Substitutions in a minibinder against a DUF721 domain-containing protein

The target is a DUF721 domain-containing protein from Betaproteobacteria.

Target sequence: MRGKTQSVTQIIDGATSLSQLQALARDGQNRLQAILPLLPVSMRSLVQSGGVEGDAWCILVPNSAMAAKLRQFLPSLCAHLRTKGWNVQTITVKVINS

Starting binder sequence: SMSEEEILKAKSLELKRRVEEFIRKHPGEKEIVELLAKLAKILMTAIELIPIFKKQRGTKFGKRVWEALKKFAKKAIKVLEEEIEEAEREFA

The two are predicted to dock like this:
Amino acid sequence: MRGKTQSVTQIIDGATSLSQLQALARDGQNRLQAILPLLPVSMRSLVQSGGVEGDAWCILVPNSAMAAKLRQFLPSLCAHLRTKGWNVQTITVKVINS
Amino acid sequence: SMSEEEILKAKSLELKRRVEEFIRKHPGEKEIVELLAKLAKILMTAIELIPIFKKQRGTKFGKRVWEALKKFAKKAIKVLEEEIEEAEREFA
Repeated sequence: MRGKTQSVTQIIDGATSLSQLQALARDGQNRLQAILPLLPVSMRSLVQSGGVEGDAWCILVPNSAMAAKLRQFLPSLCAHLRTKGWNVQTITVKVINS
Repeated sequence: SMSEEEILKAKSLELKRRVEEFIRKHPGEKEIVELLAKLAKILMTAIELIPIFKKQRGTKFGKRVWEALKKFAKKAIKVLEEEIEEAEREFA
């Protein structure tokens, strides 16, 4: 019997969840691209999307110094995203070590 | 040596190549071609998402998704391996 229906079905059923994760990742990346012009050029290659969770969006940075610097921009980043149509209440910042 | 994620990606790319070759050789086998293409697409989607959510390990959600994607990719690899092997045997 081709593919033992149970195992193949489990993989195909997972596709819906993968599509939702793709959309979530794209949303985070689109937000990131939208705010990059507001940041100093030196920061643009160092910030990454940490994901959207409810009304919060997480931005990842490589160290505490960058986190402190990025936090100074957050009010303007939130305002910018809202004018673009995103429902953003807060932007959180997390340090992710390499 | 290679990380777990690098191993999963390498296996997935090889399986994708085998599926592409099977489709090229057997374009008229619509039912199995459609199944293999679908499984390969699902697998590659999971593989491409792994590094994205690996970067998000600092959150509970991101870590949970990253771990689940790896587990799902391992299962999808096994399923696709079995399907492509059976198809290659049947339509040799």

All structures and changes in binding described here are computed predictions, not measurements.

Round 1. The starting binder receives Lys55Arg in helix 2 and Glu86Ala in helix 3. Lys55 hydrogen-bonds to the target's Gln48, while Glu86 only grazes the target's Met1, Arg2 and Gly3. The pair is predicted to be neutral, and the parent sequence, the best design so far, stays unchanged. Arg55 brushes the target's Gln48, Leu60 and Ile96 without the hydrogen bond, and Ala86 skims Arg2, suggesting that neither original side chain contributes much.

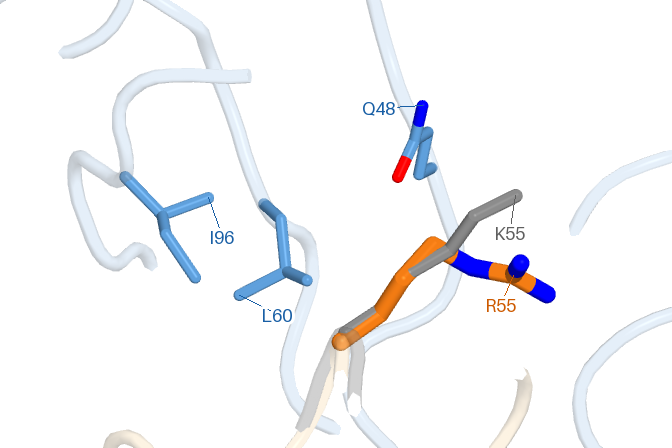
Lys55Arg near the target's Gln48, Leu60 and Ile96, with the old side chain in gray, the new one in orange and target residues in blue. Dashes in these pictures mark polar contacts in a single prediction; some don't hold up in repeat predictions, and the text doesn't count them.

Round 2. Glu83Asp shortens an acidic side chain in helix 3 that rests against the target's Arg2 and Val8 and hydrogen-bonds to the backbone of Gly3. The variant ranks lower and is dropped. Asp83 forms a salt bridge with the target's Lys4 but gives up the earlier contacts. The charge is unchanged, so the lost reach probably matters.

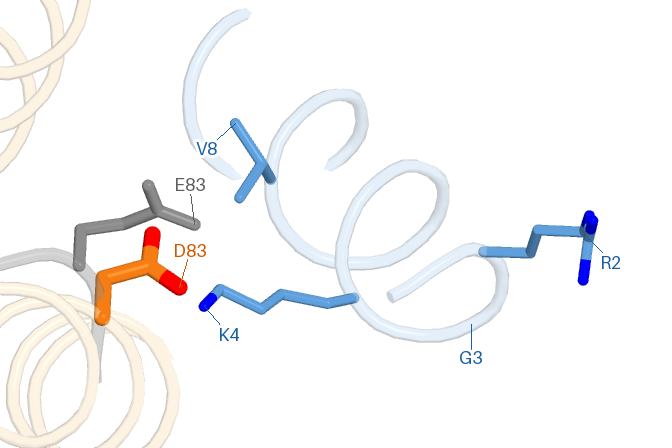
Glu83Asp with the target's Arg2, Gly3, Lys4 and Val8.

Round 3. Leu49Glu puts a charge in helix 2, where the leucine nestles among the target's Leu18, Leu21 and Gln22. This is predicted to destabilize the complex severely, and Leu49 stays. Glu49 keeps Gln22 and pairs with the target's Arg26, but leaves both leucines. The binder shifts, and its Ile42 and Thr45 lose contacts too. A salt bridge seems poor compensation for hydrophobic packing here.

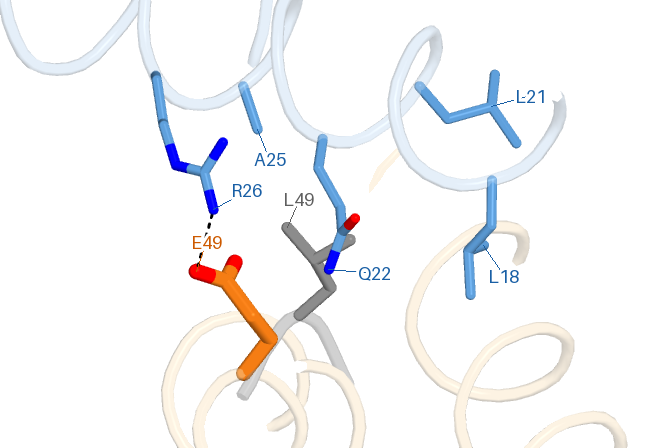
Leu49Glu with the target's Leu18, Leu21, Gln22, Ala25 and Arg26.

Round 4. In helix 3, Ala76Tyr enlarges a small residue that sits against the target's Ile11. The design comes out far behind in the prediction and is discarded. Tyr76 touches Ile11 and hydrogen-bonds to its backbone, but the binder's Phe72 loses Ile11, and its Lys38 and Lys55 lose their partners. The ring is probably too bulky for this close approach.

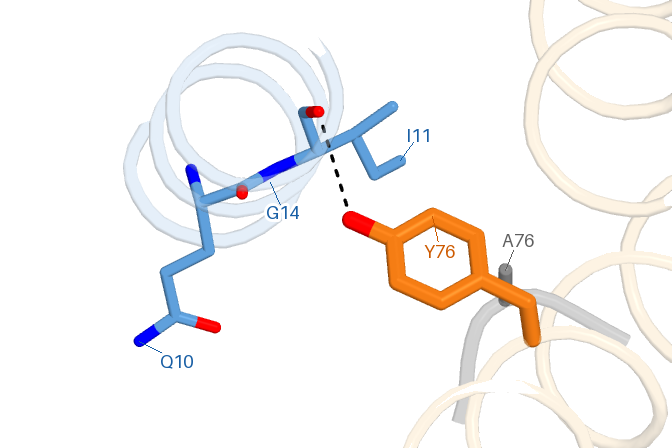
Ala76Tyr with the target's Gln10, Ile11 and Gly14.

Round 5. Gly58Tyr adds a side chain to the loop between helices 2 and 3, where the glycine makes a backbone hydrogen bond to the target's Lys94. The substitution is predicted to be beneficial and enters the parent sequence. Tyr58 keeps that bond and lies across the target's Leu60 and Ile96. Elsewhere, the binder's Phe53 gains the target's Ala25, while Lys55 loses its bond to Gln48. The likely benefit is that a side chain now covers target surface that glycine leaves bare.

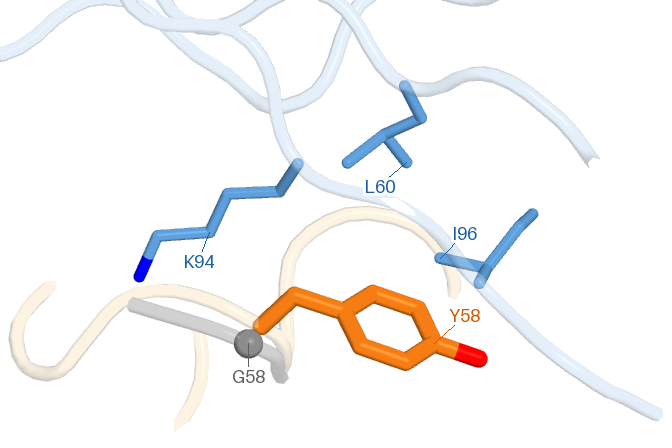
Gly58Tyr with the target's Leu60, Lys94 and Ile96.

Round 6. Tyr58Phe removes the hydroxyl from the loop residue covering the target's Leu60 and Ile96, and Val79Asn replaces a helix 3 residue touching the target's Ser7, Val8 and Ile11. Together they are predicted to be harmful, so neither is kept. Phe58 contacts the target's Cys58, Leu60 and Lys94 without the backbone hydrogen bond, and Asn79 retains only Ile11. A polar amide may suit this largely nonpolar spot poorly, but either substitution could be responsible.

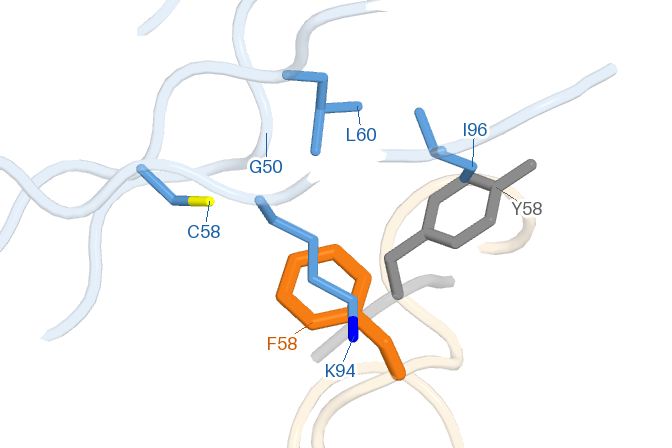
Tyr58Phe with the target's Gly50, Cys58, Leu60, Lys94 and Ile96.

Round 7. Ala46Leu enlarges a helix 2 residue that faces the target's Leu18. The prediction puts it behind the parent sequence, which keeps alanine. Leu46 still meets Leu18, but the binder's Phe72 trades Leu18 for the target's Ala15. The extra bulk appears to displace a neighbor without adding useful contact.

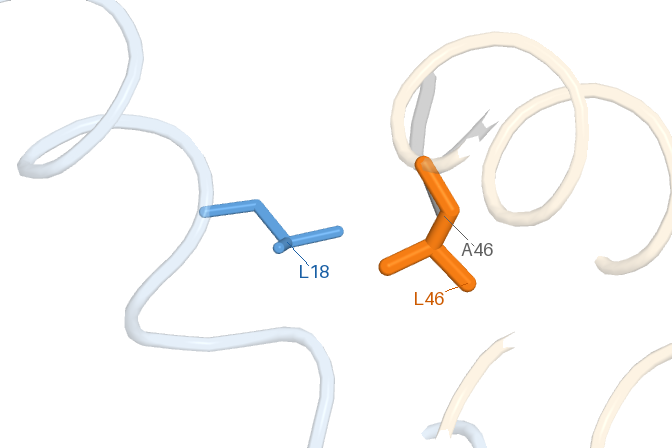
Ala46Leu with the target's Leu18.

Round 8. Lys38Glu reverses a charge in helix 2 beside the target's Ile12, while Leu69Met alters a helix 3 residue touching the target's Leu21. The combination is predicted to be strongly deleterious and is rejected. Glu38 stays against Ile12, and Met69 moves from Leu21 to Leu18. Reduced coverage of Leu21 or the charge reversal might be costly, and this round cannot separate them.

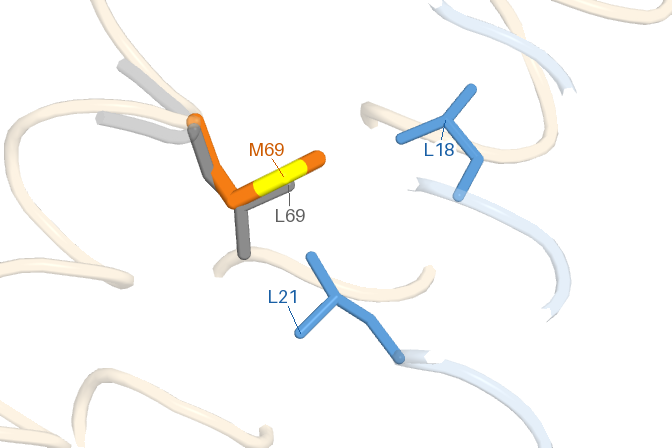
Leu69Met with the target's Leu18 and Leu21.

Round 9. Leu35Ala trims a helix 2 residue in marginal contact with the target's Val8 and Ile12. It comes with Tyr58Phe, at the loop position that meets the target's Leu60, Lys94 and Ile96. This design ranks lower, leaving the parent sequence in place. Ala35 has no lasting contact with the target. Phe58 spreads to the target's Gly50 and Cys58 but again lacks the backbone bond to Lys94. That loss may matter, although phenylalanine has not been tested alone.

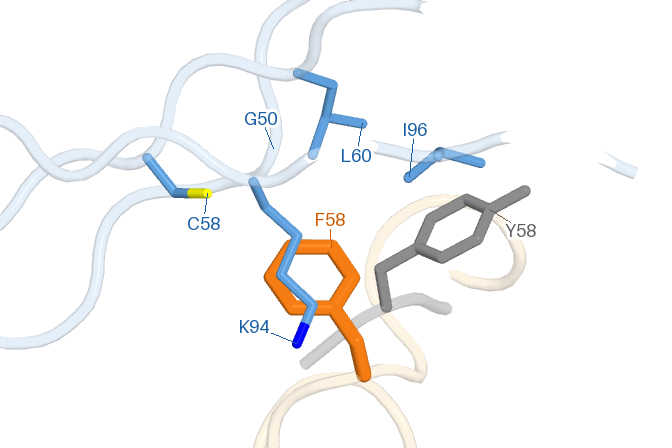
Tyr58Phe with the target's Gly50, Cys58, Leu60, Lys94 and Ile96.

Round 10. Leu49Phe places an aromatic ring where leucine meets the target's Leu18, Leu21 and Gln22. It is predicted to be very harmful and is not carried forward. Phe49 reaches the same residues, while the binder's Thr45 loses Gln22 and its Glu86 and Glu90 rearrange their contacts near the target's N-terminus. These changes hardly explain so large a drop, but a broad, flat ring may fit less well than leucine's branched tip.

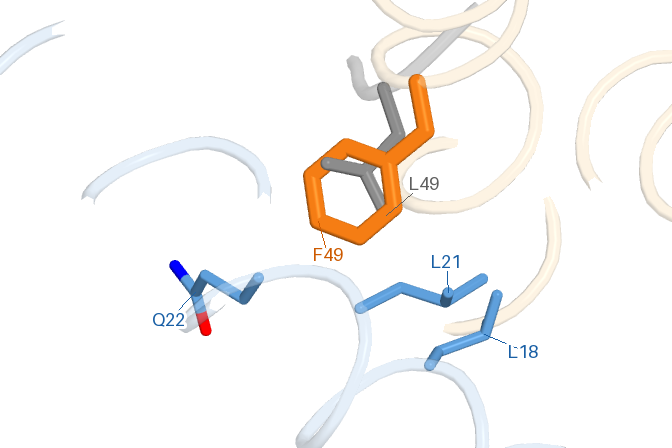
Leu49Phe with the target's Leu18, Leu21 and Gln22.

Round 11. Leu49Ala cuts back the side chain lying among the target's Leu18, Leu21 and Gln22, and Glu86Asp shortens one that now forms a salt bridge with the target's Lys4. The result ranks far lower, and both are discarded. Ala49 only brushes Gln22, and the binder's Leu69 loses Leu21, whereas Asp86 pairs with both Arg2 and Lys4 of the target. Given the other results at position 49, the vacated space is the likelier cause.

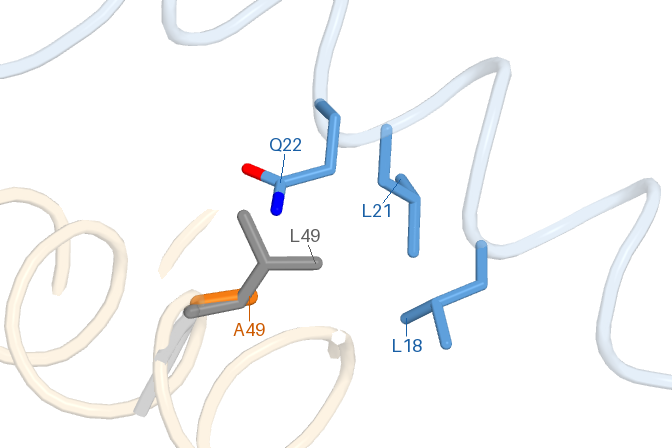
Leu49Ala with the target's Leu18, Leu21 and Gln22.

Round 12. Leu49Met offers the target's Leu18, Leu21 and Gln22 an unbranched side chain of similar size to the leucine they touch. The change is predicted to be deleterious, though less so than the earlier ones here, and leucine remains. Met49 preserves these contacts, but the binder's Leu69 again loses Leu21. The site seems to select for shape as well as hydrophobicity.

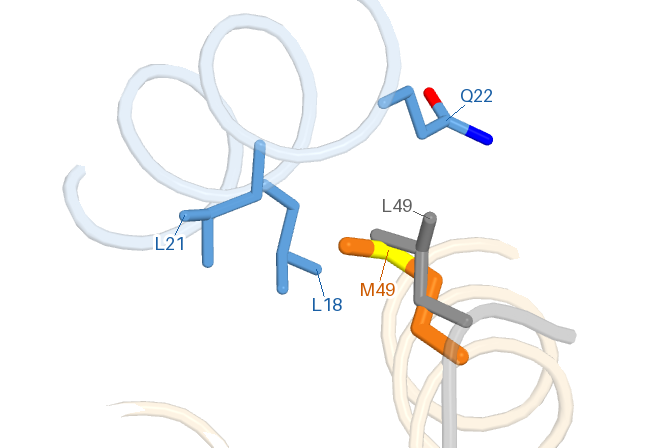
Leu49Met with the target's Leu18, Leu21 and Gln22.

Round 13. Tyr58Val swaps the loop's ring, which covers the target's Leu60 and Ile96, for a small branched group. This is predicted to be harmless but no improvement, so tyrosine stays. Val58 leaves those residues, leans on the target's Lys94 and keeps the backbone hydrogen bond to it. The advantage over glycine therefore seems not to require a ring. Modest added contact or a less flexible loop may suffice.

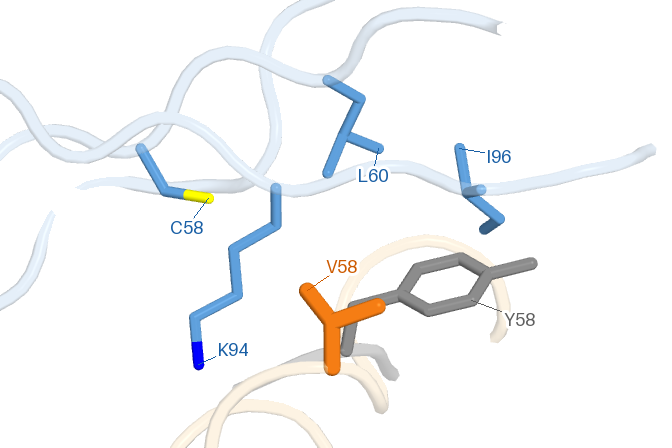
Tyr58Val with the target's Cys58, Leu60, Lys94 and Ile96.

Round 14. Phe53Tyr adds a hydroxyl to a helix 2 ring touching the target's Leu21 and Ala25, and Phe61Arg replaces a helix 3 ring touching the target's Leu24 and Glu53. The pair is predicted to stabilize the complex, and both join the parent sequence. Tyr53 rests on Leu21 and hydrogen-bonds to its backbone, while Arg61 makes only glancing contacts. The binder's Lys55 regains the target's Gln48, and Tyr58 leaves Ile96, touches the target's Cys58 and hydrogen-bonds to the backbone of Gly51. The added bonds may help, as may a positive charge near the target's Glu53, but neither substitution can be credited alone.

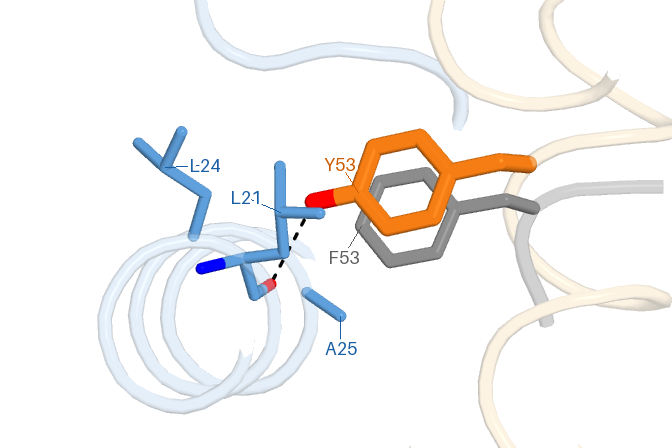
Phe53Tyr with the target's Leu21, Leu24 and Ala25.

Round 15. Ala46Pro changes the helix 2 residue facing the target's Leu18, and Glu83Asp shortens the one resting on the target's Val8. In the prediction this variant falls far behind, and it is set aside. Pro46 keeps Leu18 and Asp83 turns to the target's Lys4, while the binder's Leu39 and Ile42 lose Ile11 and Leu49 loses Leu18. Proline lacks the amide hydrogen that a helix needs and probably distorts helix 2, adding to a cost already seen with Asp83.

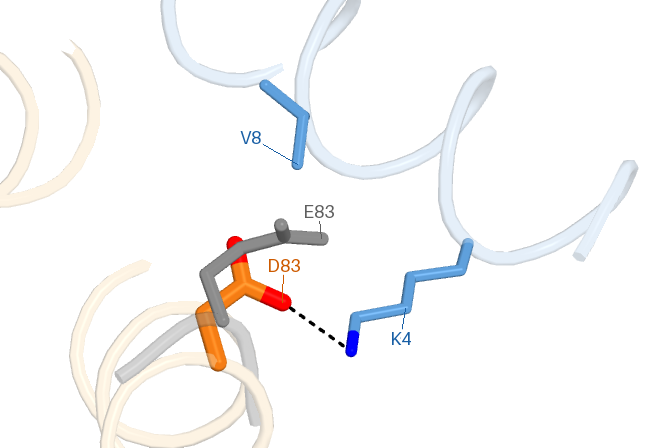
Glu83Asp with the target's Lys4 and Val8.

Round 16. Ile42Leu moves the branch point of a helix 2 side chain that contacts the target's Ile11, Ile12 and Ala15. The design ranks about level with the parent sequence, which is retained. Leu42 exchanges Ile12 for the target's Leu18, as the binder's Ala46 and Leu49 lose Leu18 and Phe72 loses Gly14. The hydrophobic packing appears to be redistributed with little net effect.

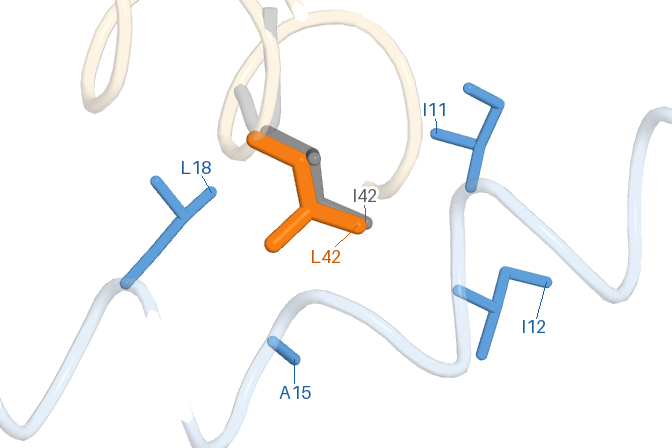
Ile42Leu with the target's Ile11, Ile12, Ala15 and Leu18.

Round 17. Glu67Lys and Ala68Glu alter adjacent helix 3 residues, neither of which is in sustained contact with the target. They are predicted to be neutral and are not adopted. The new side chains also stay clear of the target, which probably explains why their charges make so little difference.

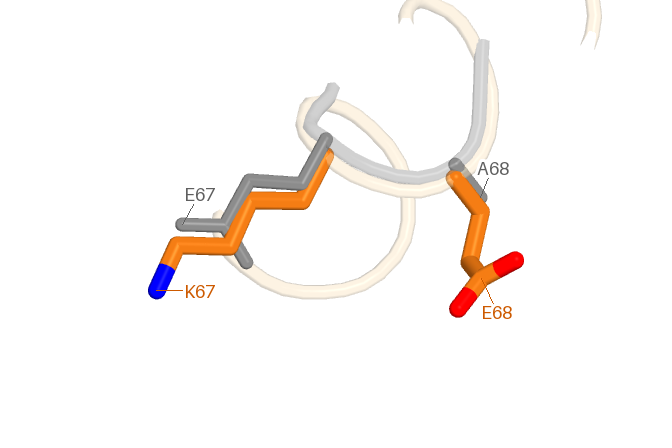
Glu67Lys and Ala68Glu, with no target residue near enough to be drawn.

Round 18. Gln56Tyr changes a helix 2 residue lying over the target's Gly50 and Gly51, and Val79Leu enlarges the one against the target's Ser7, Val8 and Ile11. The variant ranks lower, so the parent sequence stands. Both new residues keep those contacts, and Tyr56 adds a hydrogen bond to the backbone of Gly50. However, the binder's Lys75 loses Ile11 and Glu83 loses Val8. Leu79 may crowd these helix neighbors, though Tyr56 could also contribute to the drop.

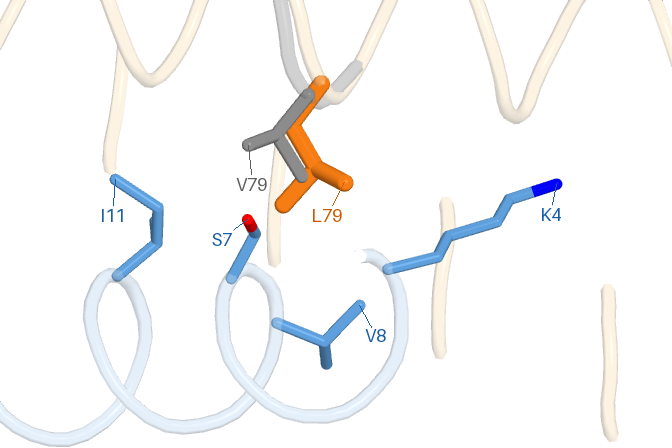
Val79Leu with the target's Lys4, Ser7, Val8 and Ile11.

Round 19. Leu49Phe, at the position touching the target's Leu18, Leu21 and Gln22, is combined with Leu69Ile, at another position touching Leu21. The two are predicted to destabilize the complex greatly, and neither is kept. Both maintain their partners, although the binder's Ile52 loses the target's Ala25. Phe49 alone was very unfavorable in an earlier parent sequence and could account for the result, leaving the effect of Ile69 unknown.

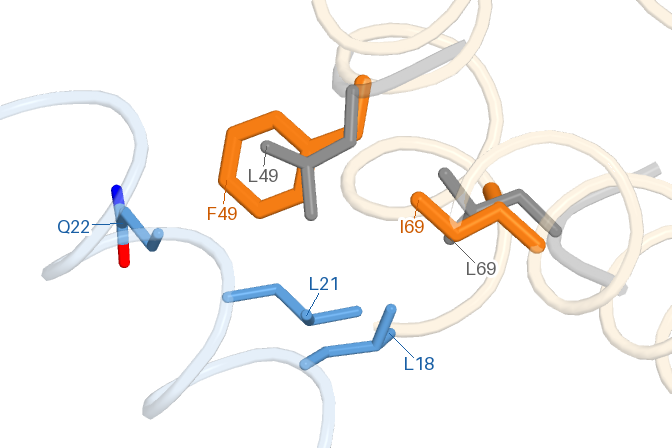
Leu49Phe and Leu69Ile with the target's Leu18, Leu21 and Gln22.

The best design overall comes from round 14 and carries Phe53Tyr, Gly58Tyr and Phe61Arg. It ranks far higher than the starting binder, and its interface is predicted with confidence.

Final binder sequence: SMSEEEILKAKSLELKRRVEEFIRKHPGEKEIVELLAKLAKILMTAIELIPIYKKQRYTKRGKRVWEALKKFAKKAIKVLEEEIEEAEREFA

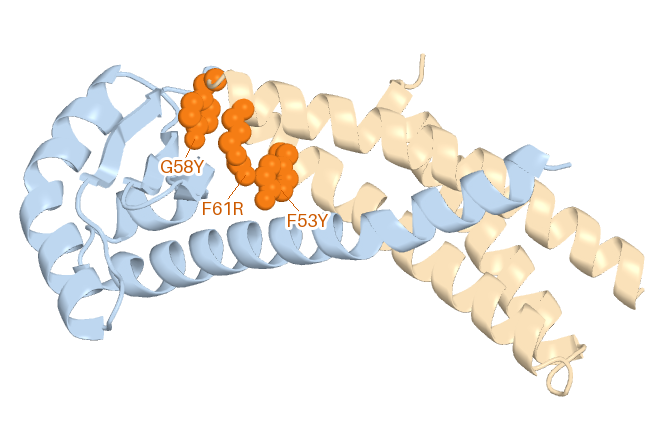
The whole final complex, with the target in pale blue, the binder in pale orange and the side chains that differ from the start as orange spheres.

The predictions favor a binder whose helices 2 and 3 fit closely around the target's helical Ile11, Leu18 and Leu21. On the binder, Leu39, Ile42, Phe72, Ala76 and Val79 surround Ile11, while Leu49, Tyr53, Val65 and Leu69 cover Leu21. Position 49 is the most clearly selective, preferring leucine to every alternative tried. Positions 46 and 76 favor small alanines, position 42 accepts isoleucine or leucine, and position 83 prefers the reach of glutamate. Lys38, Leu69 and Val79 are best left in place, though they were only changed in pairs.

Near the target's strands, the predictions favor tyrosine or valine over glycine at binder position 58, and they favor Tyr53 and Arg61 as a pair. They argue against charge or altered shape at position 49, bulk at 46 and 76, and probably proline within helix 2. A new salt bridge or hydrogen bond is not expected to help when it costs the close packing around it.